A methionine sits at the end of a helix on this target, with a leucine beside it and a glutamate one turn away. Together they offer a binder a greasy patch with a charged rim, flanked by loops and a short strand. The protein is a bacterial YggS family pyridoxal phosphate-dependent enzyme, and the binder is a nanobody. Every structure and outcome here is a model's prediction, plausible but untested by experiment.

Target sequence: MQEARAKIPLLPSHLRWHFIGHLQKNKIRHALPLFEMIHSVDSLGLAQAIDRIAQEDGLHLRILLEVNVAGEGSKFGFKTTTLRAELESLLMLSRLSIEGLMCIPPLAEEPEASRRYFVELRELRDAIEKEFQVKLPQLSMGMTNDYSVAVEEGATLVRVGTAIFGERRRRNTD

Starting nanobody: QVQLQESGGGLVQAGGSLRLSCAASGNSYRIYVMGWYRQAPGKEREFVAAISRSGNTKYADSVKGRFTISRDNAKNTVYLQMNSLKPEDTAVYYCASNRGSYWGQGTQVTVSS

A model of the two together, with the target as the first chain:
């Protein structure tokens, strides 16, 4: 967050910035003008807070809903039952365009170990599209080590932060 | 698949009223949110009003108090009652399901001064 605030004004204005980290409610107002899309919306309460602040500030935001594919071991991301129960309320939020789903599966040593989570997210997206008659074109999944597997399973957005910001050691010496 | 058909647009004098209708067909029993958007010449399409299947409503600030959205779930039809119309309400009005997953063809509303 602080690093993005410092760097975005210094970079070419045609870059399209996406937020994928955990978004605390007290940081929303600072984040919204900086990012074209927020991937990490993982509760109705957070979505409602973003919508209210977007209305106050005259913004329209594109979002993805973060889904908990890791199960009970993670505290982030919608559970699938909660997502289905709350989707009607999410669809009423006038400042948000819900464009798809996002996941961050458990770290794995082999890229193929992540494939089942990517499949799970895609199948959930397809089921929700059919069940609710909505279009969710985006699947944000896959990182530097497993993006090829994610793309094979239908990822439309991948996370390659090391390639963009460099390795942590080089970035810190900038 | 959902198909949306608008009706009720037209020409009206400032201060007048119109009622728009949007009938949904196809897999319309699964439409949880229906709404209206509008696009004036040279402007972006903007939100006007939405109504959930359970009856909750939301309005753009520019139309609150003048427009009323309602829904007949048995007929899968949503209505927009537009009162106290102003020239700035002139636009093509679009019906949409589930936040723009499906759109109607649009109906022209023209408010003369």
């Amino acid at each position: 967050m602080q690093e993005a605030r410092a760097k975005i004004p210094l970079l070419p204005s045609h870059l399209r910035w996406h937020f994928i980290g955990h978004l605390q409610k007290n940081k929303i107002r600072h984040a919204l003008p900086l990012f074209e899309m927020i991937h990490s919306v993982d509760s109705l309460g957070l979505a409602q807070a973003i919508d209210r602040i977007a209305q106050e500030d005259g913004l329209h935001l594109r979002i993805l809903l973060e889904v908990n594919v890791a199960g009970e071991g993670s505290k982030f991301g919608f559970k699938t039952t909660t997502l289905r129960a709350e989707l009607e309320s999410l669809l009423m939020l006038s400042r948000l365009s819900i464009e798809g789903l996002m996941c961050i599966p458990p770290l794995a040593e082999e890229p193929e170990a992540s494939r089942r989570y990517f499949v799970e997210l895609r199948e959930l997206r397809d089921a929700i599209e059919k069940e609710f008659q909505v279009k969710l074109p985006q699947l944000s999944m896959g990182m530097t080590n497993d993006y090829s597997v994610a793309v094979e399973e239908g990822a439309t957005l991948v996370r390659v932060g090391t390639a963009i910001f460099g390795e942590r050691r080089r970035r810190n010496t900038d | 698949q959902v198909q949306l058909q608008e009706s009720g647009g037209g020409l009206v004098q400032a201060g007048g009223s119109l009622r728009l209708s949007c009938a949904a067909s196809g897999n319309s029993y699964r439409i949880y949110v229906m709404g209206w958007y509008r696009q004036a010449p040279g402007k972006e399409r903007e939100f006007v009003a939405a109504i959930s299947r359970s009856g909750n409503t939301k309005y753009a600030d520019s139309v609150k108090g003048r427009f009323t959205i309602s829904r007949d779930n048995a007929k899968n039809t949503v209505y927009l009652q537009m009162n106290s119309l102003k020239p700035e309400d002139t636009a093509v009005y679009y019906c949409a399901s589930n936040r723009g997953s499906y759109w109607g063809q649009g109906t022209q509303v023209t408010v003369s001064s």

Numbering is sequential along each chain and follows no antibody scheme. At the start, the nanobody's Val33, Ala50 and Ser52 gather around target Met92, while its Ser52 and Ser54 hydrogen-bond to target Glu88. Its CDR3 loop bonds to exposed backbone around target Ser94 and Gln133. Each design is built from, and compared with, the best one so far, called the parent sequence.

With p.Ser52Tyr + p.Ser54Asn in CDR2, the nanobody is predicted to bind much worse. Both serines offer small hydroxyl groups to target Glu88, and larger side chains may not fit so close to it. The variant has no reliable bound structure to confirm this.

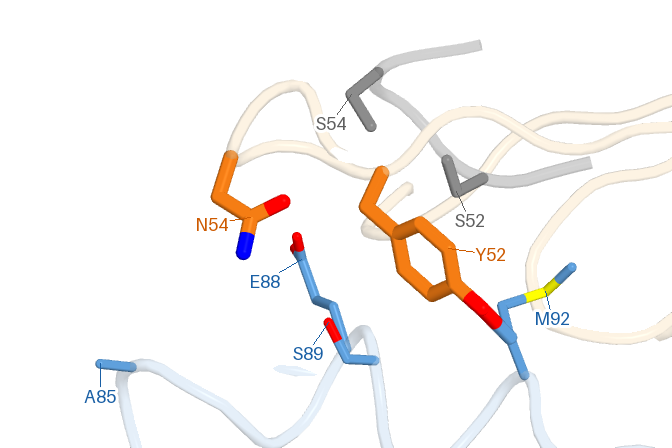
p.Ser52Tyr + p.Ser54Asn near target Glu88 and Met92, with old side chains in gray, new ones in orange and target residues in blue. Dashes in these pictures mark polar contacts in a single prediction; the text counts only contacts that most of the models share.

The CDR3 substitution p.Arg99Tyr is expected to give a far weaker binder. The parent's arginine lies against target Leu91 and Ser94 and bonds to the target backbone at Leu93, Ser94 and Leu96. A rigid ring probably cannot follow the same path, and the model finds no convincing placement for the variant.

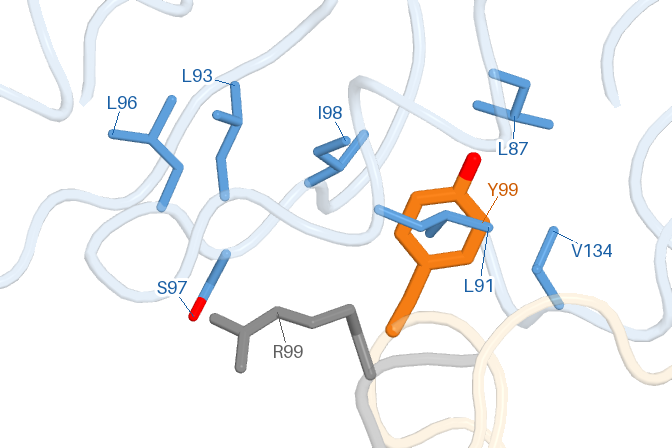
p.Arg99Tyr laid onto the parent's pose, near target Leu91, Leu93 and Leu96.

The pair p.Arg53His + p.Asn98Arg is predicted to bind far worse. Binder Arg53, in CDR2, only grazes target Glu88, whereas Asn98, in CDR3, nestles against target Leu91 and Val134 and bonds to the backbone of target Phe132 and Gln133. Crowding at position 98 is a plausible cause, though the substitutions are not separated and the binding geometry is uncertain.

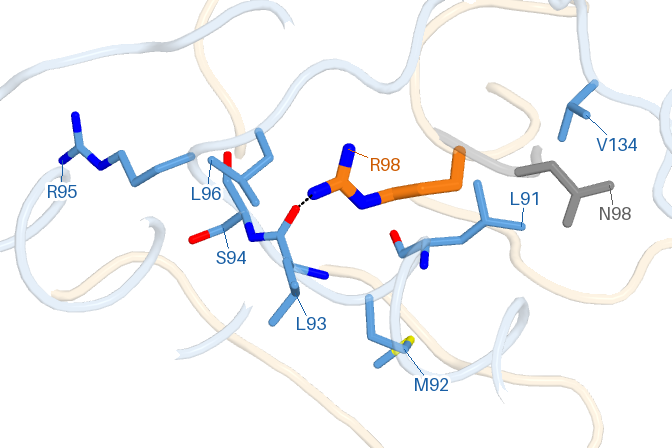
p.Asn98Arg near target Leu91, Met92 and Val134.

Predicted binding is about the same with p.Thr57Ser + p.Tyr102Asn, so the parent sequence stays. Position 57 in CDR2 just brushes target Met92 either way. In CDR3, position 102 loses its contact with target Gln133, while binder Ser101 trades a bond to target Lys135 for one to that glutamine's backbone. The tyrosine ring seems dispensable here.

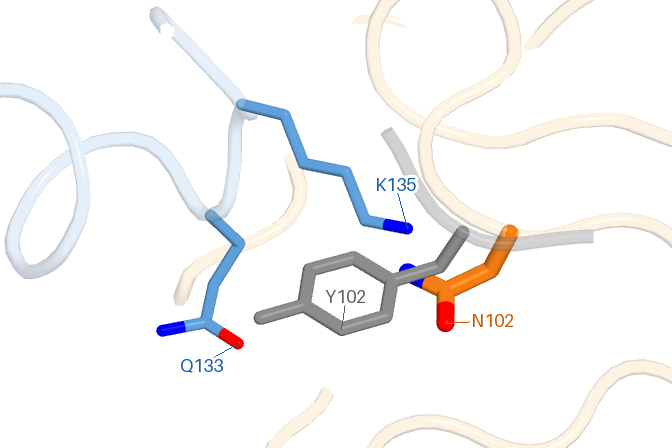
p.Tyr102Asn beside target Gln133 and Lys135.

A design carrying p.Arg30Pro + p.Arg53Pro, in CDR1 and CDR2, is expected to be a weaker binder. Neither arginine has much contact to lose, and Pro53 even settles against target Glu88. However, binder Arg99 loses its bond to the backbone of target Leu96, hinting that the prolines' backbone constraints are felt across the interface.

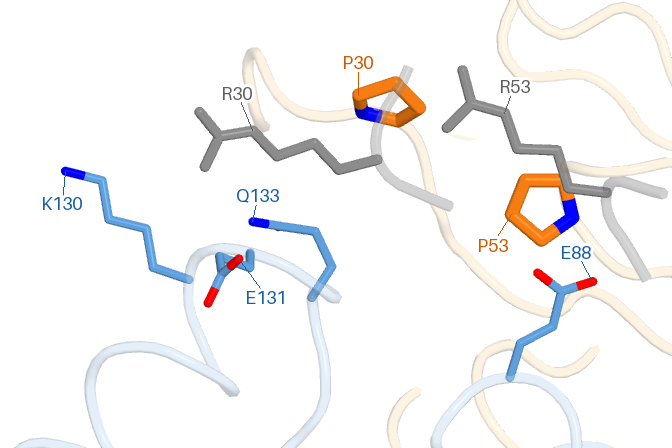
p.Arg30Pro + p.Arg53Pro near target Glu88, Glu131 and Gln133.

On its own, p.Asn98Leu is predicted to bind much worse. Leucine might seem suited to target Leu91 and Val134, but its side chain is bulkier than asparagine's and cannot bond to the target backbone. Either difference could matter, and no dependable pose emerges to distinguish them.

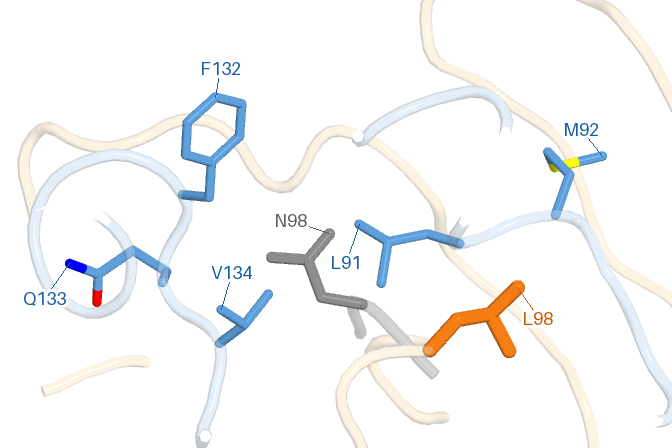
p.Asn98Leu laid onto the parent's pose, near target Leu91, Phe132 and Val134.

Changing CDR3 with p.Asn98Asp + p.Arg99Lys + p.Ser101Arg is expected to make a far weaker binder. All the original residues hydrogen-bond to target backbone, and the variant cannot be placed with confidence. Aspartate lacks asparagine's donor group, lysine has fewer donors than arginine, and Arg101 brings positive charge toward target Lys135. Any of these could contribute.

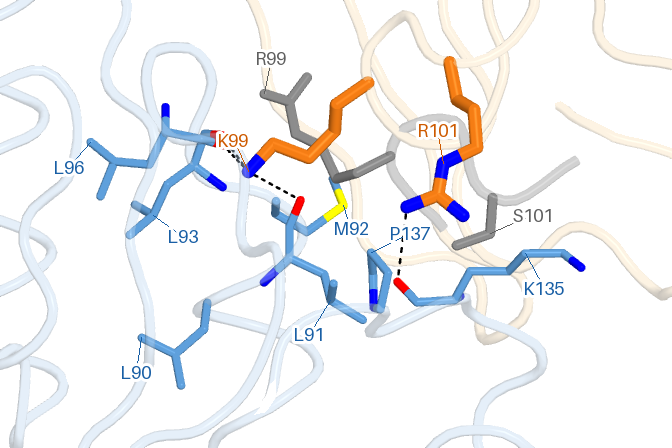
p.Arg99Lys + p.Ser101Arg near target Leu91, Leu96 and Lys135.

With p.Tyr32Thr + p.Arg99Asn, the nanobody is predicted to bind better, and this becomes the parent sequence. In CDR1, Thr32 keeps the tyrosine's contacts with target Glu88 and Phe132. Asn99 gives up the arginine's packing but still bonds to the backbone of target Leu93 and Leu96. Smaller residues may do the essential work with less crowding, although the contacts alone do not explain the gain.

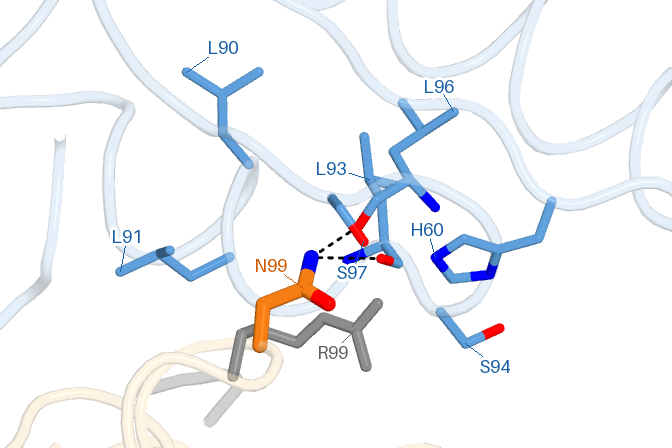
p.Arg99Asn near target Leu93, Ser94 and Leu96.

The combination p.Asn56Val + p.Asn98Ala + p.Gly100Arg is expected to be a stronger binder, and all three substitutions are carried forward. Position 56 in CDR2 remains at the fringe of target Met92. In CDR3, Ala98 surrenders the asparagine's hydrogen bonds, while Arg100 reaches the backbone of target Leu96 from a position that had no stable contact.

Other residues adjust. Binder Asn99 moves its hydrogen bonding to the backbone of target Ile98, Thr32 bonds to the backbone of target Phe132, Tyr29 meets target Gln133, and Arg53 forms a salt bridge with target Glu88. The small alanine may allow this rearrangement, but the credit belongs to the set.

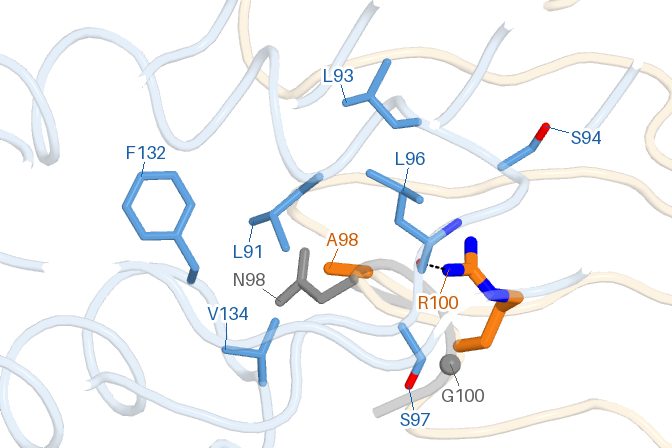
p.Asn98Ala + p.Gly100Arg near target Leu91, Leu96 and Phe132.

Next, p.Arg100Tyr is predicted to bind worse. The tyrosine rests on target Ser97 and bonds to the target backbone at Ser94 instead of Leu96, while CDR1 loses its new contacts with target Phe132 and Gln133. An aromatic hydroxyl appears to be only a partial substitute for arginine's long, flexible donor.

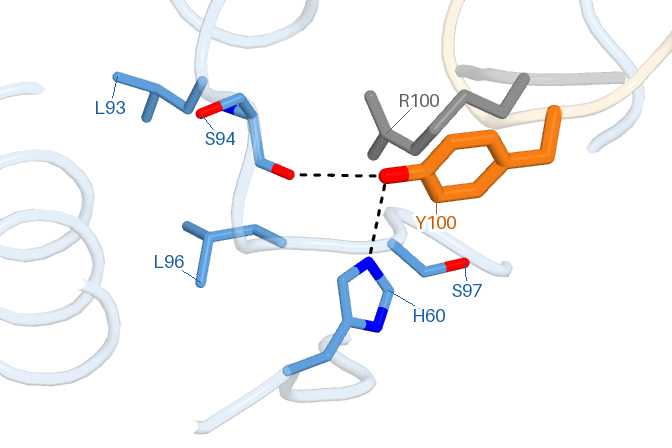
p.Arg100Tyr beside target Ser94, Leu96 and Ser97.

From p.Ser54Arg + p.Arg100Ile + p.Ser101Arg, a much weaker binder is expected. Each position loses hydrogen bonding: 54 to target Glu88, 100 to the backbone of target Leu96, and 101 to the backbone of target Lys135. Arg54 touches the glutamate without forming a salt bridge, a reminder that nearby opposite charges do not always pair.

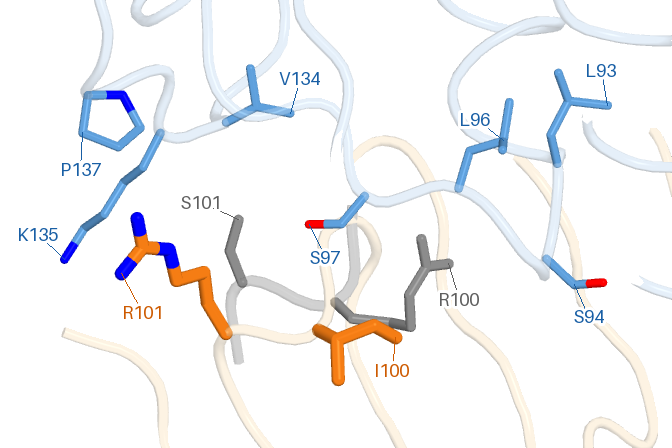
p.Arg100Ile + p.Ser101Arg near target Leu96, Lys135 and Pro137.

The single substitution p.Arg100Val is predicted to bind far worse. Valine makes no lasting contact with the target, and binder Arg53 also loses its hold on target Glu88. Position 100 seems to need reach and a hydrogen-bond donor, which tyrosine partly supplies and both valine and isoleucine lack.

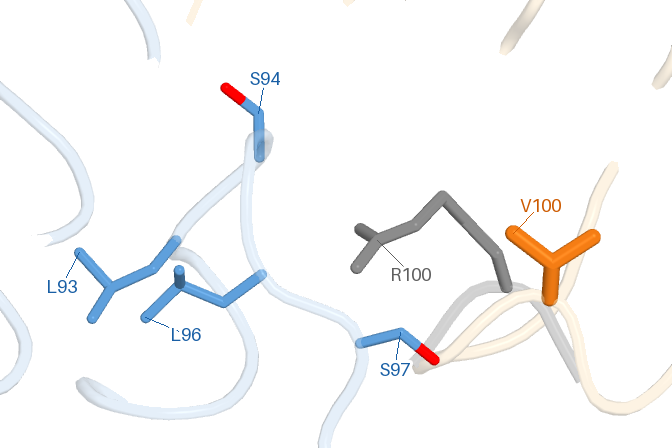
p.Arg100Val near target Ser94 and Leu96.

With p.Ile51Leu + p.Ala98Leu + p.Tyr102Asp, the design is expected to be a much weaker binder. Position 51 in CDR2 has little contact to lose, and Asp102 drops the tyrosine's contact with target Lys135. Leu98 does meet target Leu91, but its neighbors Asn99 and Ser101 lose their bonds to the target backbone. As with the earlier leucine here, extra bulk may be displacing CDR3.

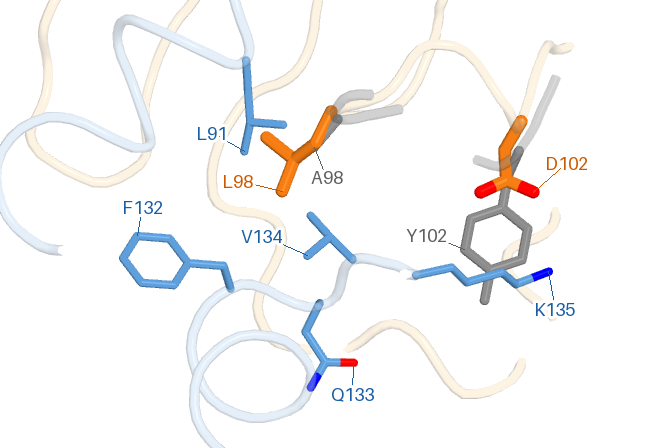
p.Ala98Leu + p.Tyr102Asp near target Leu91, Val134 and Lys135.

The set p.Tyr29Glu + p.Asn99Gln + p.Ser101Arg is predicted to bind much worse. In CDR1, Glu29 loses the ring's contact with target Gln133. Gln99 keeps the bond to target Ile98 but no longer touches target Val134, and Arg101 puts its positive charge close to target Lys135. Repulsion and lost packing may both contribute.

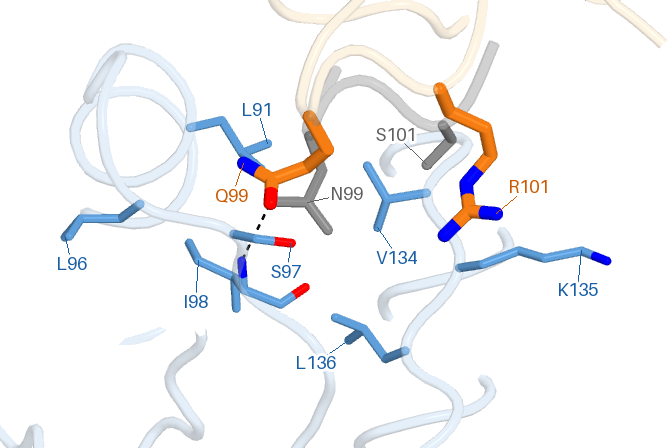
p.Asn99Gln + p.Ser101Arg near target Ile98, Val134 and Lys135.

In CDR2, p.Ser52Arg + p.Ser54His + p.Thr57Phe is expected to give a far weaker binder. Arg52 gains a salt bridge to target Glu88 and a hydrogen bond to target Ser89, but leaves target Met92. His54 loses the serine's bond to the glutamate, and Phe57 remains peripheral. The new charge pair apparently cannot replace the close fit of the serines.

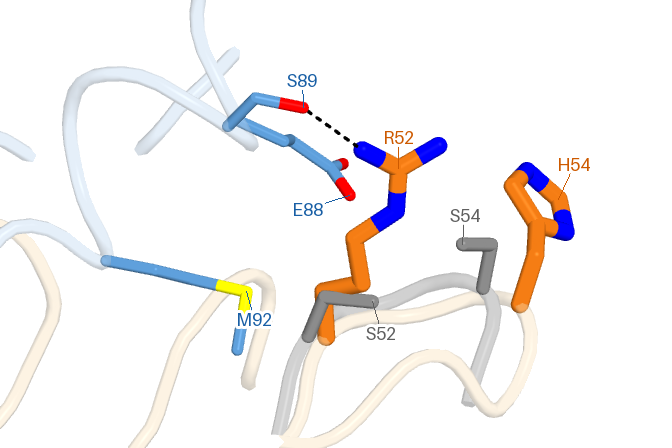
p.Ser52Arg + p.Ser54His beside target Glu88, Ser89 and Met92.

A nanobody with p.Ile51Phe + p.Arg53Asn + p.Ser101Val is predicted to bind worse. Phe51 hardly reaches the target, Asn53 lacks the arginine's salt bridges to target Glu88 and Glu131, and Val101 loses the bond to target Lys135. The whole binder shifts, gaining framework contacts while its Val33 leaves target Leu91, so individual effects are hard to separate.

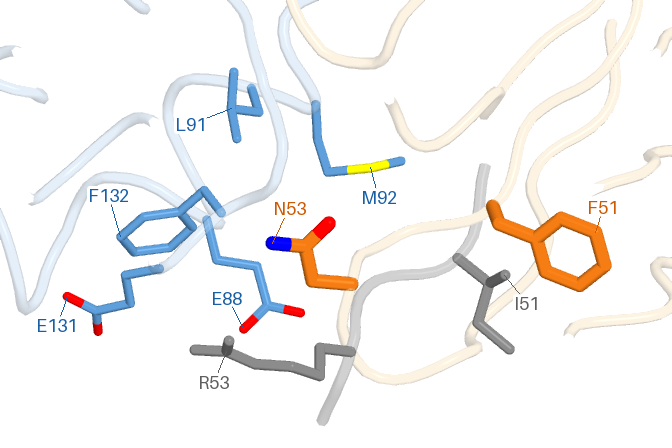
p.Ile51Phe + p.Arg53Asn near target Glu88, Met92 and Glu131.

Combining p.Tyr29Asp + p.Thr32Glu + p.Val56Leu is expected to yield a weaker binder. Asp29 loses touch with target Gln133, and Leu56 stays marginal. Glu32 forfeits the backbone bond to target Phe132 and sits near the like-charged target Glu88, which also loses its salt bridge to binder Arg53. Added negative charge probably suits this acidic edge poorly.

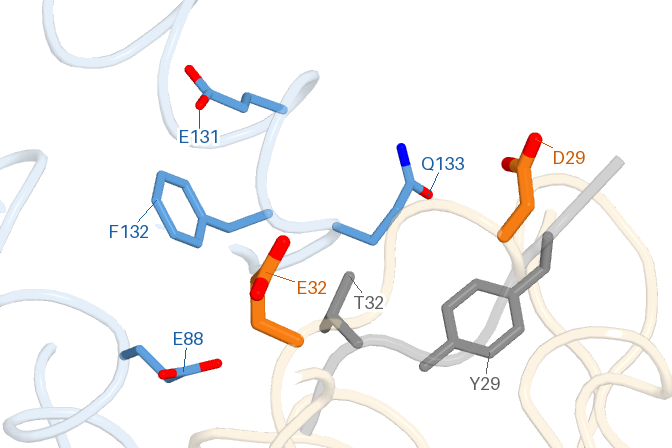
p.Tyr29Asp + p.Thr32Glu near target Glu88, Phe132 and Gln133.

With p.Ser101Gln alone, the nanobody is predicted to bind better, and the substitution is kept. Like serine, glutamine lies against target Lys135 and bonds to its backbone. Elsewhere, binder Asn99 gains contact with target Ser97, while Tyr102 leaves the lysine and Arg53 loses its salt bridge to target Glu88. A longer, neutral, polar side chain may fit more comfortably, but the contacts offer no clear explanation.

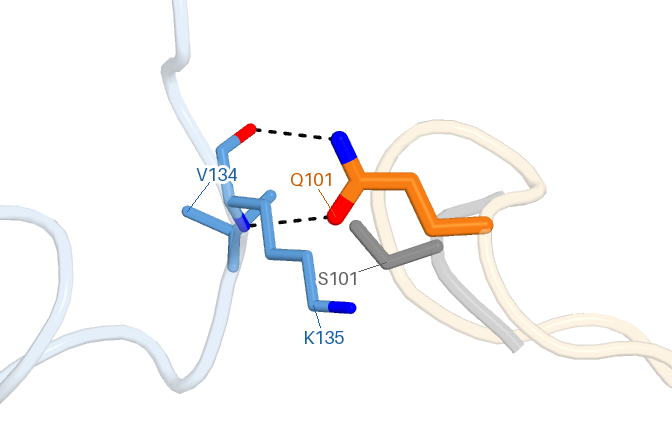
p.Ser101Gln beside target Val134 and Lys135.

That design is the best overall. It carries p.Tyr32Thr + p.Asn56Val + p.Asn98Ala + p.Arg99Asn + p.Gly100Arg + p.Ser101Gln, has a confidently modelled interface, and is predicted to bind far better than the starting nanobody.

Final sequence: QVQLQESGGGLVQAGGSLRLSCAASGNSYRITVMGWYRQAPGKEREFVAAISRSGVTKYADSVKGRFTISRDNAKNTVYLQMNSLKPEDTAVYYCASANRQYWGQGTQVTVSS

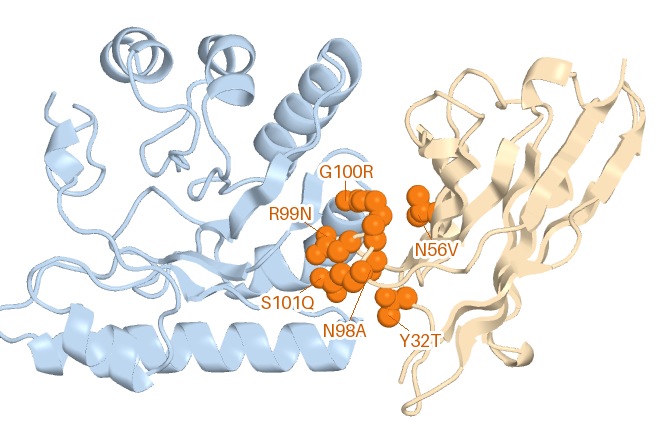
The final complex, with the target in pale blue, the nanobody in pale orange and side chains that differ from the start as orange spheres.

The predictions favor a binder that meets the target's helix with compact side chains. Binder Val33 and Ala50 cover the patch formed by target Leu91 and Met92, and serines at 52 and 54 hydrogen-bond to target Glu88. Binder Arg53 pairs with target Glu131, while its salt bridge to target Glu88 appears dispensable. In CDR1, the favored residues are uncharged: Thr32 against target Phe132, and Tyr29 against target Gln133.

In CDR3, the predictions favor hydrogen bonds to the target's exposed backbone. A small alanine at 98 accompanies an asparagine at 99 that bonds to target Ile98, a long arginine at 100 that reaches target Leu96, and a neutral glutamine at 101 along target Lys135. Single substitutions support the choices at 100 and 101, and argue against leucine at 98, tyrosine at 99, and valine or tyrosine at 100. Combined substitutions suggest, less firmly, avoiding bulk at 52 and 54, proline at 30 and 53, acidic residues at 29 and 32, and positive charge at 101.